# Side-chain swaps in a minibinder against a Knr4/Smi1-like protein

The target is a Knr4/Smi1-like domain-containing protein from Acidobacteriota, possibly a single domain of it.

Target sequence: MNIRQLFSEPERHWSAKPGATPEQLSLLIASSRVSLPTEYLDLLRYSNGGEGPLALEPLWFALNSTSECVELFHSDNEVSTSFPGFVFFGTNGGLETMGFDTRTETPWRIVMLDPIAGPSSCVEIAPDISAFILRIGIER

Starting minibinder, 67 residues: MTEEERYERAKELMKTRLLKEIREKLAENPELSPEERAIYDFFRIRVQSDYASPELLDRIDRFLDSN

Predicted complex (target, then binder):
């Protein structure tokens, strides 16, 4: 997927950050318990963080930076243990968190959940990461 | 100083206070269940985000106060 070309479209509104360096991406990959999809890594190469509208509920998307994800994946916290099989990469700026549901075969669906309500609050918001990326920066 | 700068400074002060309180709760309460600890771990990471909304920060603050 050509992220730079996609996000150059005039209807896309994204508050970009500088793209992740190879060193930042290498640390993220080394910290991950799963093989991260190429499309997600391409997004981070384009913008390491950022926010904008989303053409899906919850209608807003804030991309976690690589350092935020590395901290989420760290063994010193209970997130991975209490949310087994979820790999979080973003939020709506509020309480809802978004990520990969790795409990099933690839391509993984993208879900949203409320951390206070726990894993049972999970709902699907896209069938895969490519479908999710197509909705980033687009207003309804 | 602009209104936007004043707002961002107030937001950063609140993030610093909430982060300190979250860390204290985790350190002082080893008996927390894994589920409770996970909520605090989520908040600790979220409160540091550039994209944390004021509504989220206020909700974290109320959560901390209800204990």
């Amino acid at each position: 997927m050509n992220i730079r070309q996609l996000f150059s479209e005039p209807e896309r509104h994204w508050s970009a950050k500088p793209g992740a360096t190879p060193e930042q991406l290498s640390l993220l990959i080394a910290s991950s318990r799963v093989s991260l999809p190429t499309e997600y890594l391409d997004l981070l190469r384009y913008s390491n963080g950022g926010e904008g509208p989303l053409a899906l509920e919850p209608l807003w998307f804030a991309l976690n930076s690589t350092s935020e994800c590395v901290e989420l994946f760290h063994s010193d916290n209970e997130v991975s243990t209490s949310f087994p099989g979820f790999v979080f990469f973003g939020t709506n700026g509020g309480l809802e968190t978004m990520g990969f549901d790795t409990r099933t075969e690839t391509p993984w669906r993208i879900v949203m959940l409320d951390p206070i309500a726990g894993p049972s609050s999970c709902v699907e918001i896209a069938p895969d990461i490519s479908a999710f990326i197509l909705r980033i920066g687009i207003e309804r | 100083m602009t209104e936007e700068e004043r707002y961002e400074r107030a937001k950063e002060l609140m993030k610093t206070r909430l982060l300190k309180e979250i860390r204290e709760k985790l350190a002082e309460n080893p008996e927390l269940s894994p589920e409770e600890r996970a909520i605090y771990d989520f908040f600790r990471i979220r409160v540091q985000s550039d994209y944390a909304s004021p509504e989220l920060l206020d909700r974290i603050d109320r959560f901390l106060d209800s204990n």

The site on the target has a largely nonpolar patch formed by Leu72, Val79, Phe83, Phe88, Thr97, Pro115 and Ile116. It also offers acidic helix residues (Glu68, Glu71, Glu78), a loop carrying Gly93, Gly94 and Leu95, and a more polar area around Lys17 and Gly50. The binder meets it with its second helix, the following loop and its third helix.

Every structure and binding effect described here is computed, not measured. Each step makes one swap in the incumbent, the best binder so far.

Step 1. Asp50→Phe replaces a binder loop residue that forms a salt bridge with the target's Lys17. Bearing this swap, the binder is predicted to bind far less strongly, and the starting design stays. The variant has no reliable placement on the target. A plausible cause is the trade of a charge suited to lysine and water for a bulky nonpolar ring.

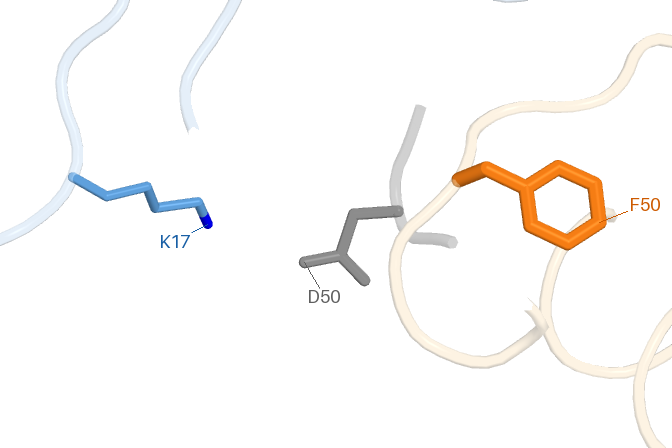
Asp50→Phe laid onto the earlier design's pose, with the old side chain gray, the new one orange and target Lys17 blue. Each close-up shows one of several predicted models, with close polar atoms joined by dashes; the description keeps to bonds found in a majority of the models.

Step 2. Arg37→Asn changes a residue of the binder's second helix that rests against target Glu78. The swap greatly weakens predicted binding and is dropped. No dependable bound arrangement emerges. Short, neutral asparagine probably lacks the reach and charge that suit arginine to a glutamate, and it is also a poorer helix former.

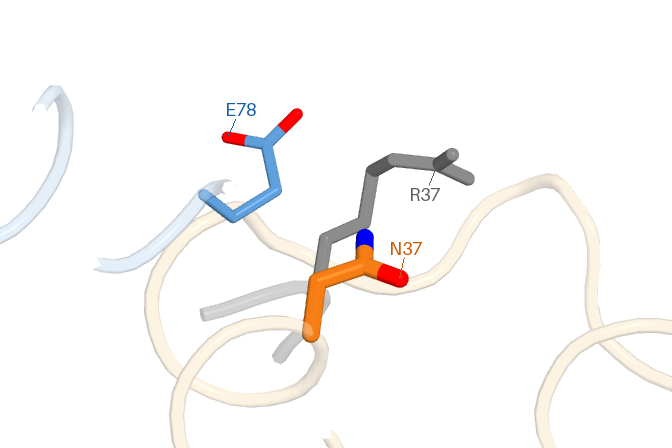
Arg37→Asn beside target Glu78.

Step 3. Leu56→Arg alters the binder's third helix where it lies against target Gly94 and Leu95. Under this swap, modelled binding is far worse, so leucine stays. The new contacts cannot be assigned with confidence, but a charged group would likely give up water here without finding an opposite charge in return.

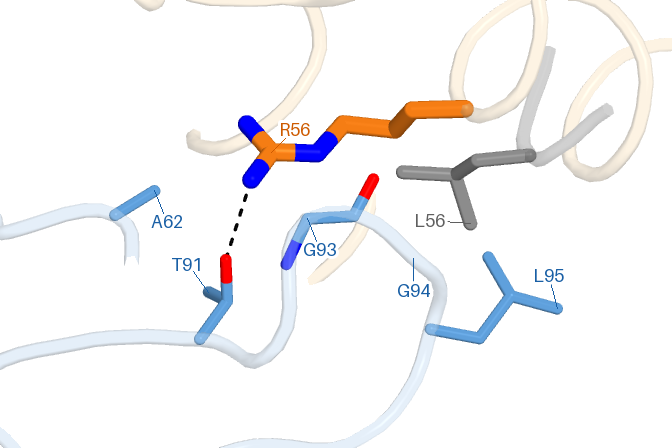
Leu56→Arg with target Ala62, Thr91, Gly93, Gly94 and Leu95.

Step 4. Ile39→Leu moves the branch point of a second-helix side chain that touches target Ile116. Predicted affinity afterwards stands below the incumbent's. Leucine contacts both Pro115 and Ile116, while at target Lys17 the binder loses its Asp50 salt bridge and gains a contact from Tyr51. That distant rearrangement may contribute, since the local contacts do not explain the loss.

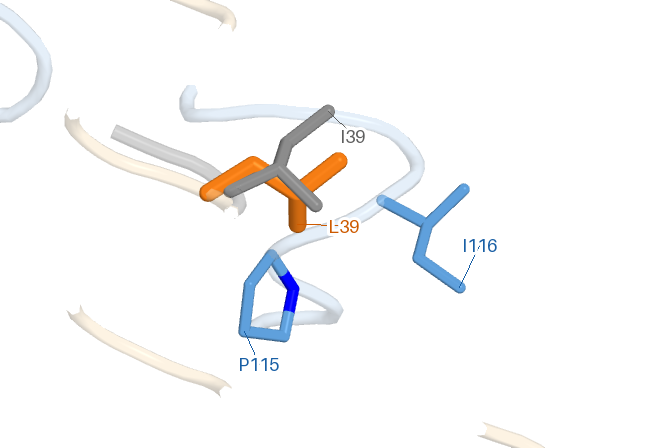
Ile39→Leu with target Pro115 and Ile116.

Step 5. Asp41→Ala trims a second-helix residue that touches target Asn77 and hydrogen-bonds to the backbone of Glu78. The variant shows essentially unchanged predicted binding and is not adopted. Alanine only grazes Asn77 and Val79. Binder Ser53 loses its hydrogen bonds to target Gly93, but new contacts, including binder Ala38 with Val79, may compensate.

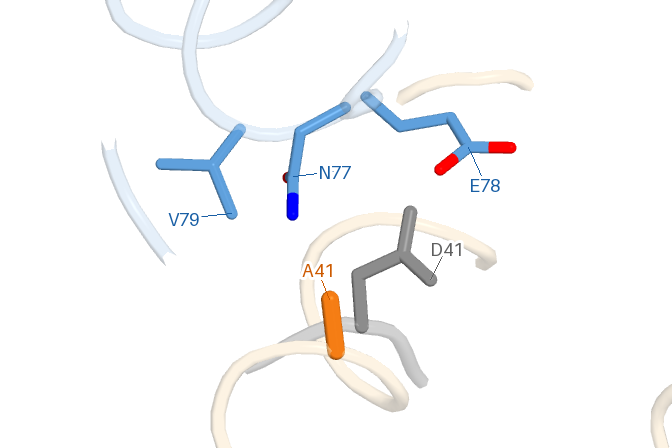
Asp41→Ala with target Asn77, Glu78 and Val79.

Step 6. Leu56→Phe puts a ring where the binder's leucine meets target Gly94 and Leu95. It would seem that this leaves computed affinity about where it was, and leucine is retained. Phenylalanine covers the same residues. Together with step 3, this suggests that nonpolar character matters more here than exact shape.

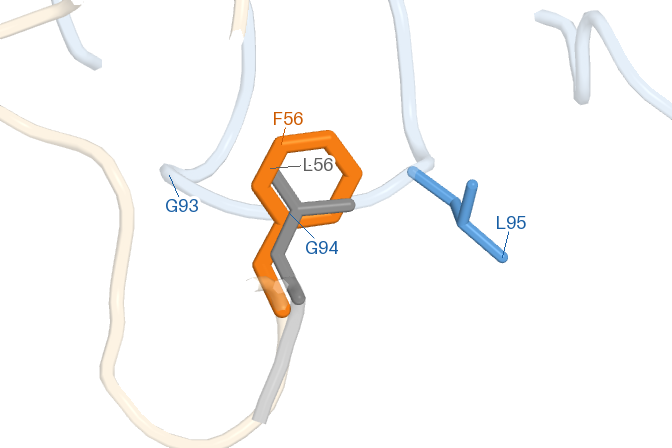
Leu56→Phe with target Gly93, Gly94 and Leu95.

Step 7. Ile45→Arg replaces a second-helix side chain lying against target Glu71 and Leu72. With arginine here, the binder is expected to bind far less strongly, and the swap is discarded. Its position on the target becomes uncertain. Any attraction to the glutamate is perhaps outweighed by losing compact, nonpolar cover for Leu72.

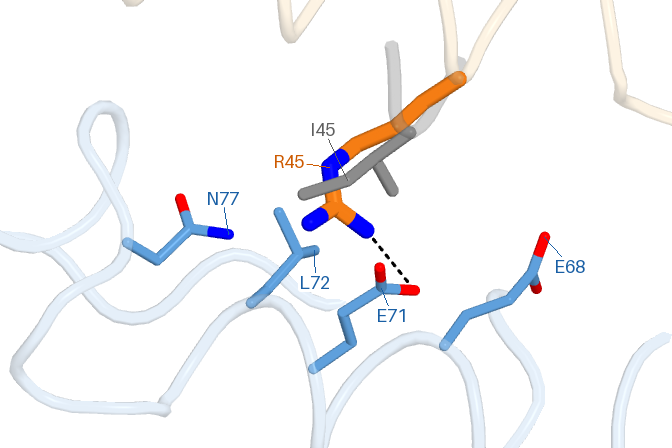
Ile45→Arg with target Glu68, Glu71, Leu72 and Asn77.

Step 8. Phe42→Met changes the second-helix residue seated among target Leu72, Val79, Phe83, Phe88, Thr97 and Pro115. The swap improves predicted binding and gives a new incumbent. Methionine keeps these partners except Leu72, while binder Arg46 gains contact with Thr97 and binder Leu56 with target Gly93. A flexible nonpolar chain may fit the patch more easily than a rigid ring, letting other residues settle.

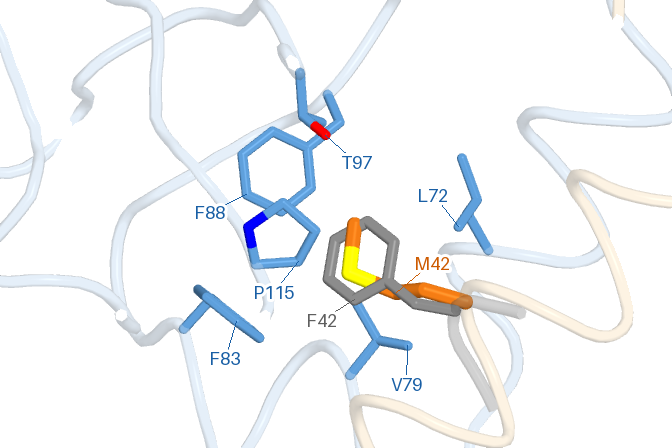
Phe42→Met among target Leu72, Val79, Phe83, Phe88, Thr97 and Pro115.

Step 9. Arg37→His, made in the Met42 binder, replaces the arginine beside target Glu78. Under this swap, computed binding is worse, so arginine stays. Histidine still touches Glu78, but binder Ser53 and Leu56 lose their interactions with target Gly93. Like asparagine, histidine is shorter than arginine and mostly uncharged, which points to length, charge or both being useful here.

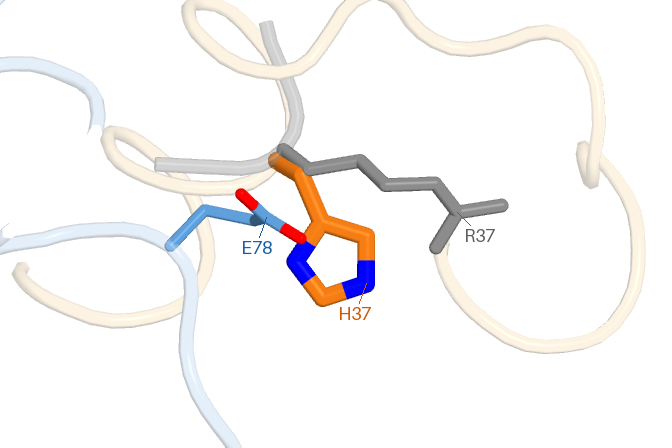
Arg37→His beside target Glu78.

Step 10. Tyr51→Trp enlarges a binder loop residue that hydrogen-bonds to the backbone of target Gly50 and lies against Gly50, Glu51 and Ala62. Modelled affinity after the swap falls below the incumbent's. Tryptophan touches target Lys17, Gly50 and Glu51, without the hydrogen bond or the Ala62 contact. Binder Ser53 also loses its backbone pairing with target Gly93, so the larger ring may displace the loop.

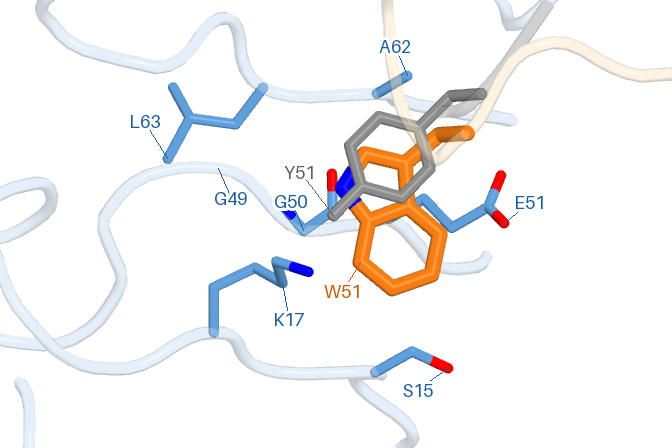
Tyr51→Trp with target residues including Lys17, Gly50, Glu51 and Ala62.

Step 11. Asp41→Gln lengthens and neutralizes the binder residue that meets target Asn77 and the Glu78 backbone. The variant shows about the same predicted binding, and the incumbent stands. Glutamine keeps the Asn77 contact but not the hydrogen bond, and binder Arg46 lets go of target Thr97. Added nonpolar contacts, such as binder Phe63 with target Ile116, may offset these losses.

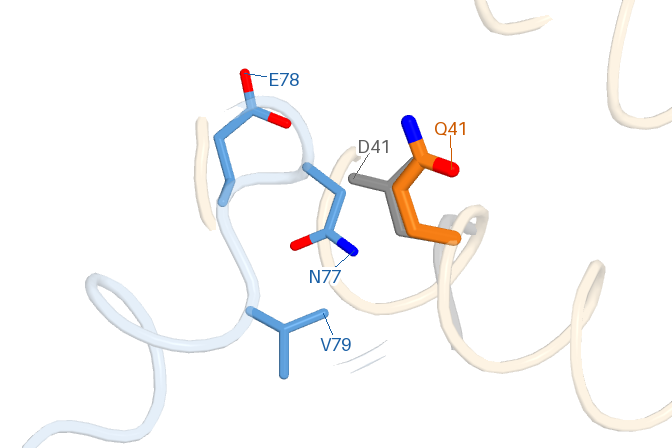
Asp41→Gln with target Asn77, Glu78 and Val79.

Step 12. Tyr51→Met removes the binder ring that engages target Gly50, Glu51 and Ala62. This appears to leave predicted affinity much where it was, and tyrosine stays. Methionine touches target Lys17 and Gly50 with no hydrogen bond. That bond therefore looks dispensable, making bulk or shape the likelier explanation for tryptophan's result.

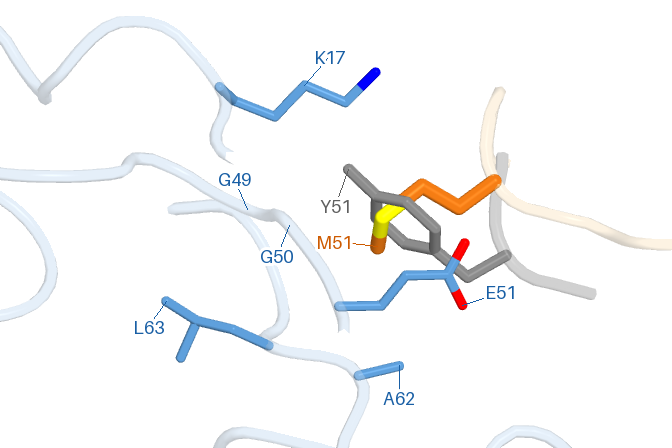
Tyr51→Met with target residues including Lys17, Gly50, Glu51 and Ala62.

Step 13. Met42→Gln puts an amide where the binder's methionine contacts target Val79, Phe83, Phe88, Thr97 and Pro115. Bearing glutamine, the binder is predicted to bind far less strongly, so methionine remains. Of those partners, only Val79 and Pro115 are left. The two side chains are similar in length and flexibility, so the likely cost is placing a polar group in an oily patch.

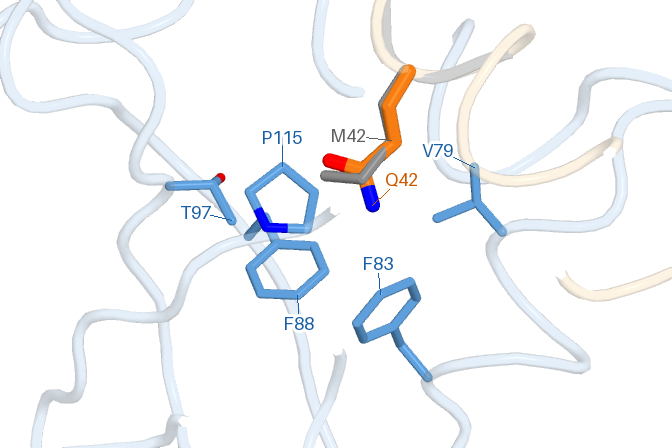
Met42→Gln among target Val79, Phe83, Phe88, Thr97 and Pro115.

Step 14. Asp41→Glu extends the binder's acid beside target Asn77 and the Glu78 backbone. The swap has little effect on computed binding and is not carried forward. Glutamate touches Asn77 but lacks the hydrogen bond. With alanine, glutamine and glutamate all tolerated, neither that bond nor the charge seems important.

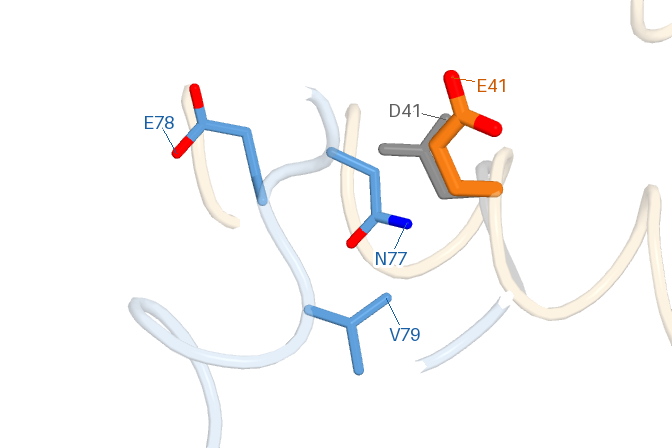
Asp41→Glu with target Asn77, Glu78 and Val79.

Step 15. Gln48→Arg adds positive charge at a second-helix position with no lasting target contact. Under this swap, predicted binding is far worse, and glutamine stays. No trustworthy complex is obtained, and the contacts offer no explanation. A residue that appears idle is not necessarily free to change.

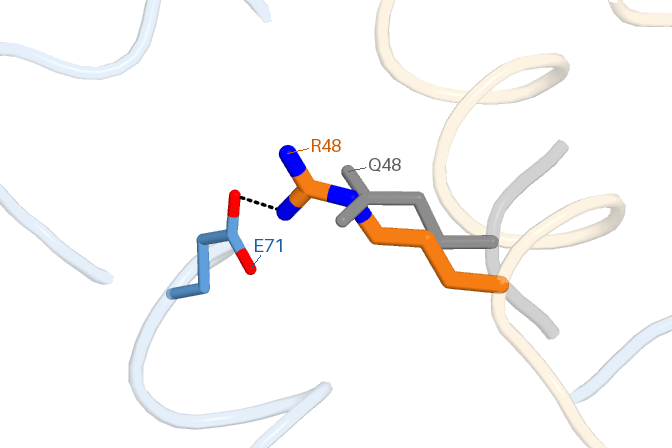
Gln48→Arg with target Glu71.

Step 16. Ala38→Gly removes a second-helix methyl group that rests against target Glu78. Predicted affinity now stands above the incumbent's, and this variant takes over. Glycine only brushes Glu78, Val79 and Ser82. Binder Pro34 and Glu35 gain contact with target Thr81, and the backbone hydrogen bond to Ser82 passes from Pro34 to Glu35. Binder Ile39 and Met42 part from target Ile116 and Thr97, respectively. Losing the methyl may let the start of the helix sit closer, outweighing glycine's usual cost to helix stability.

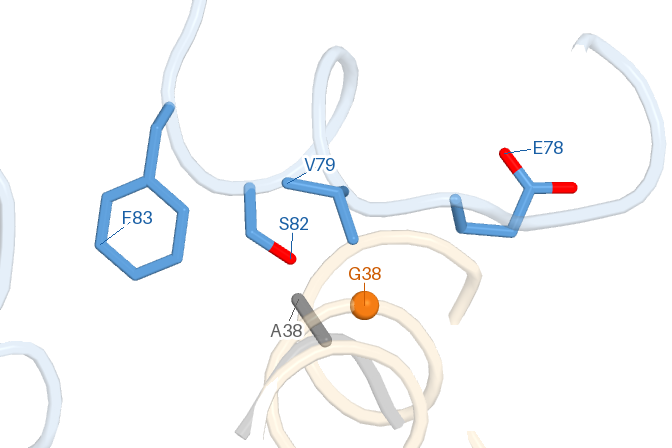
Ala38→Gly with target Glu78, Val79, Ser82 and Phe83.

Step 17. Ser53→Asn, made in the binder carrying Gly38 and Met42, changes a loop residue hydrogen-bonded to the backbone of target Gly93. The variant shows roughly unchanged modelled binding, so serine stays. Asparagine preserves the bonding and also leans against Gly93. The interaction is partly backbone to backbone, which may explain why either small polar residue serves.

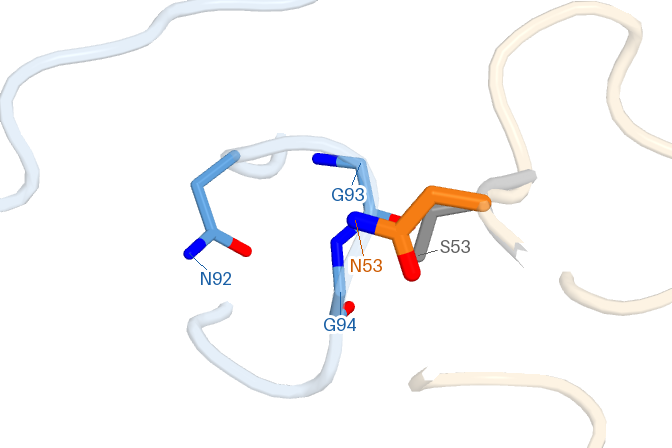
Ser53→Asn with target Asn92, Gly93 and Gly94.

Step 18. Pro34→Ser alters the start of the binder's second helix, where proline touches target Glu78 and Thr81. Expected affinity would seem to stay about where it was, and proline is kept. Serine has the same partners, although binder Ile39 loses a backbone hydrogen bond to target Ser82. Both residues are common at helix starts, which may make them interchangeable here.

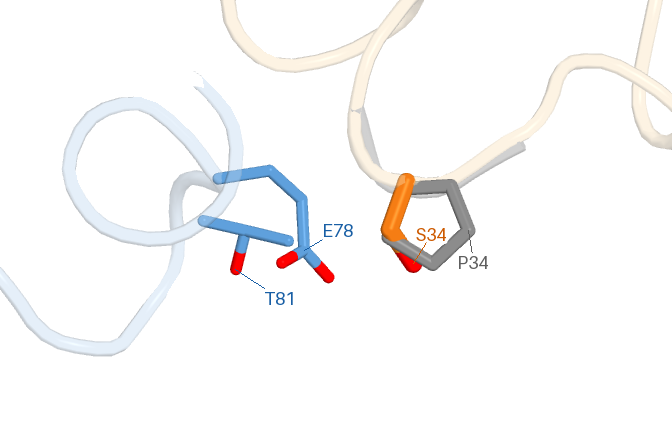
Pro34→Ser with target Glu78 and Thr81.

The best design overall is Ala38→Gly/Phe42→Met. It is predicted to bind better than the starting design, and its interface is modelled with confidence.

Final sequence: MTEEERYERAKELMKTRLLKEIREKLAENPELSPEERGIYDMFRIRVQSDYASPELLDRIDRFLDSN

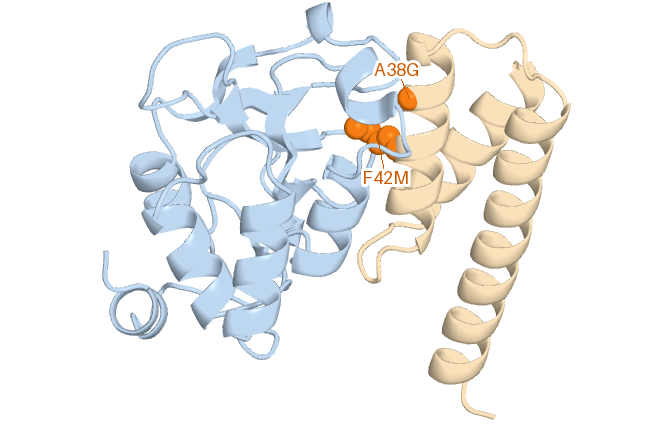
The whole final complex, with the target pale blue, the binder pale orange and the Ala38→Gly/Phe42→Met positions as orange spheres.

The predictions favor a binder whose second helix presents nonpolar side chains to the target's nonpolar patch. At binder position 42, facing target Val79, Phe83, Phe88 and Pro115, methionine does better than phenylalanine and far better than glutamine. Glycine is preferred to alanine at 38, isoleucine to leucine at 39, and isoleucine to arginine at 45. Position 37 favors long, positive arginine beside target Glu78, while 56 accepts nonpolar leucine or phenylalanine against target Gly94 and Leu95.

In the binder's loop, 51 takes tyrosine or methionine. Aspartate is strongly favored over phenylalanine at 50, although its salt bridge is absent from the final model and may not be the reason. Positions 34, 41 and 53 tolerate the swaps tried. Binder Phe43, Arg44 and Arg46 also contact the target, but their preferences are untested.

The predictions argue against a polar side chain at 42, shorter neutral ones at 37, phenylalanine at 50 and tryptophan at 51. They also strongly disfavor arginine at 45, 48 or 56, despite the site's glutamates. On this target, how well a side chain suits its immediate surroundings appears to matter more than adding bulk or opposite charge.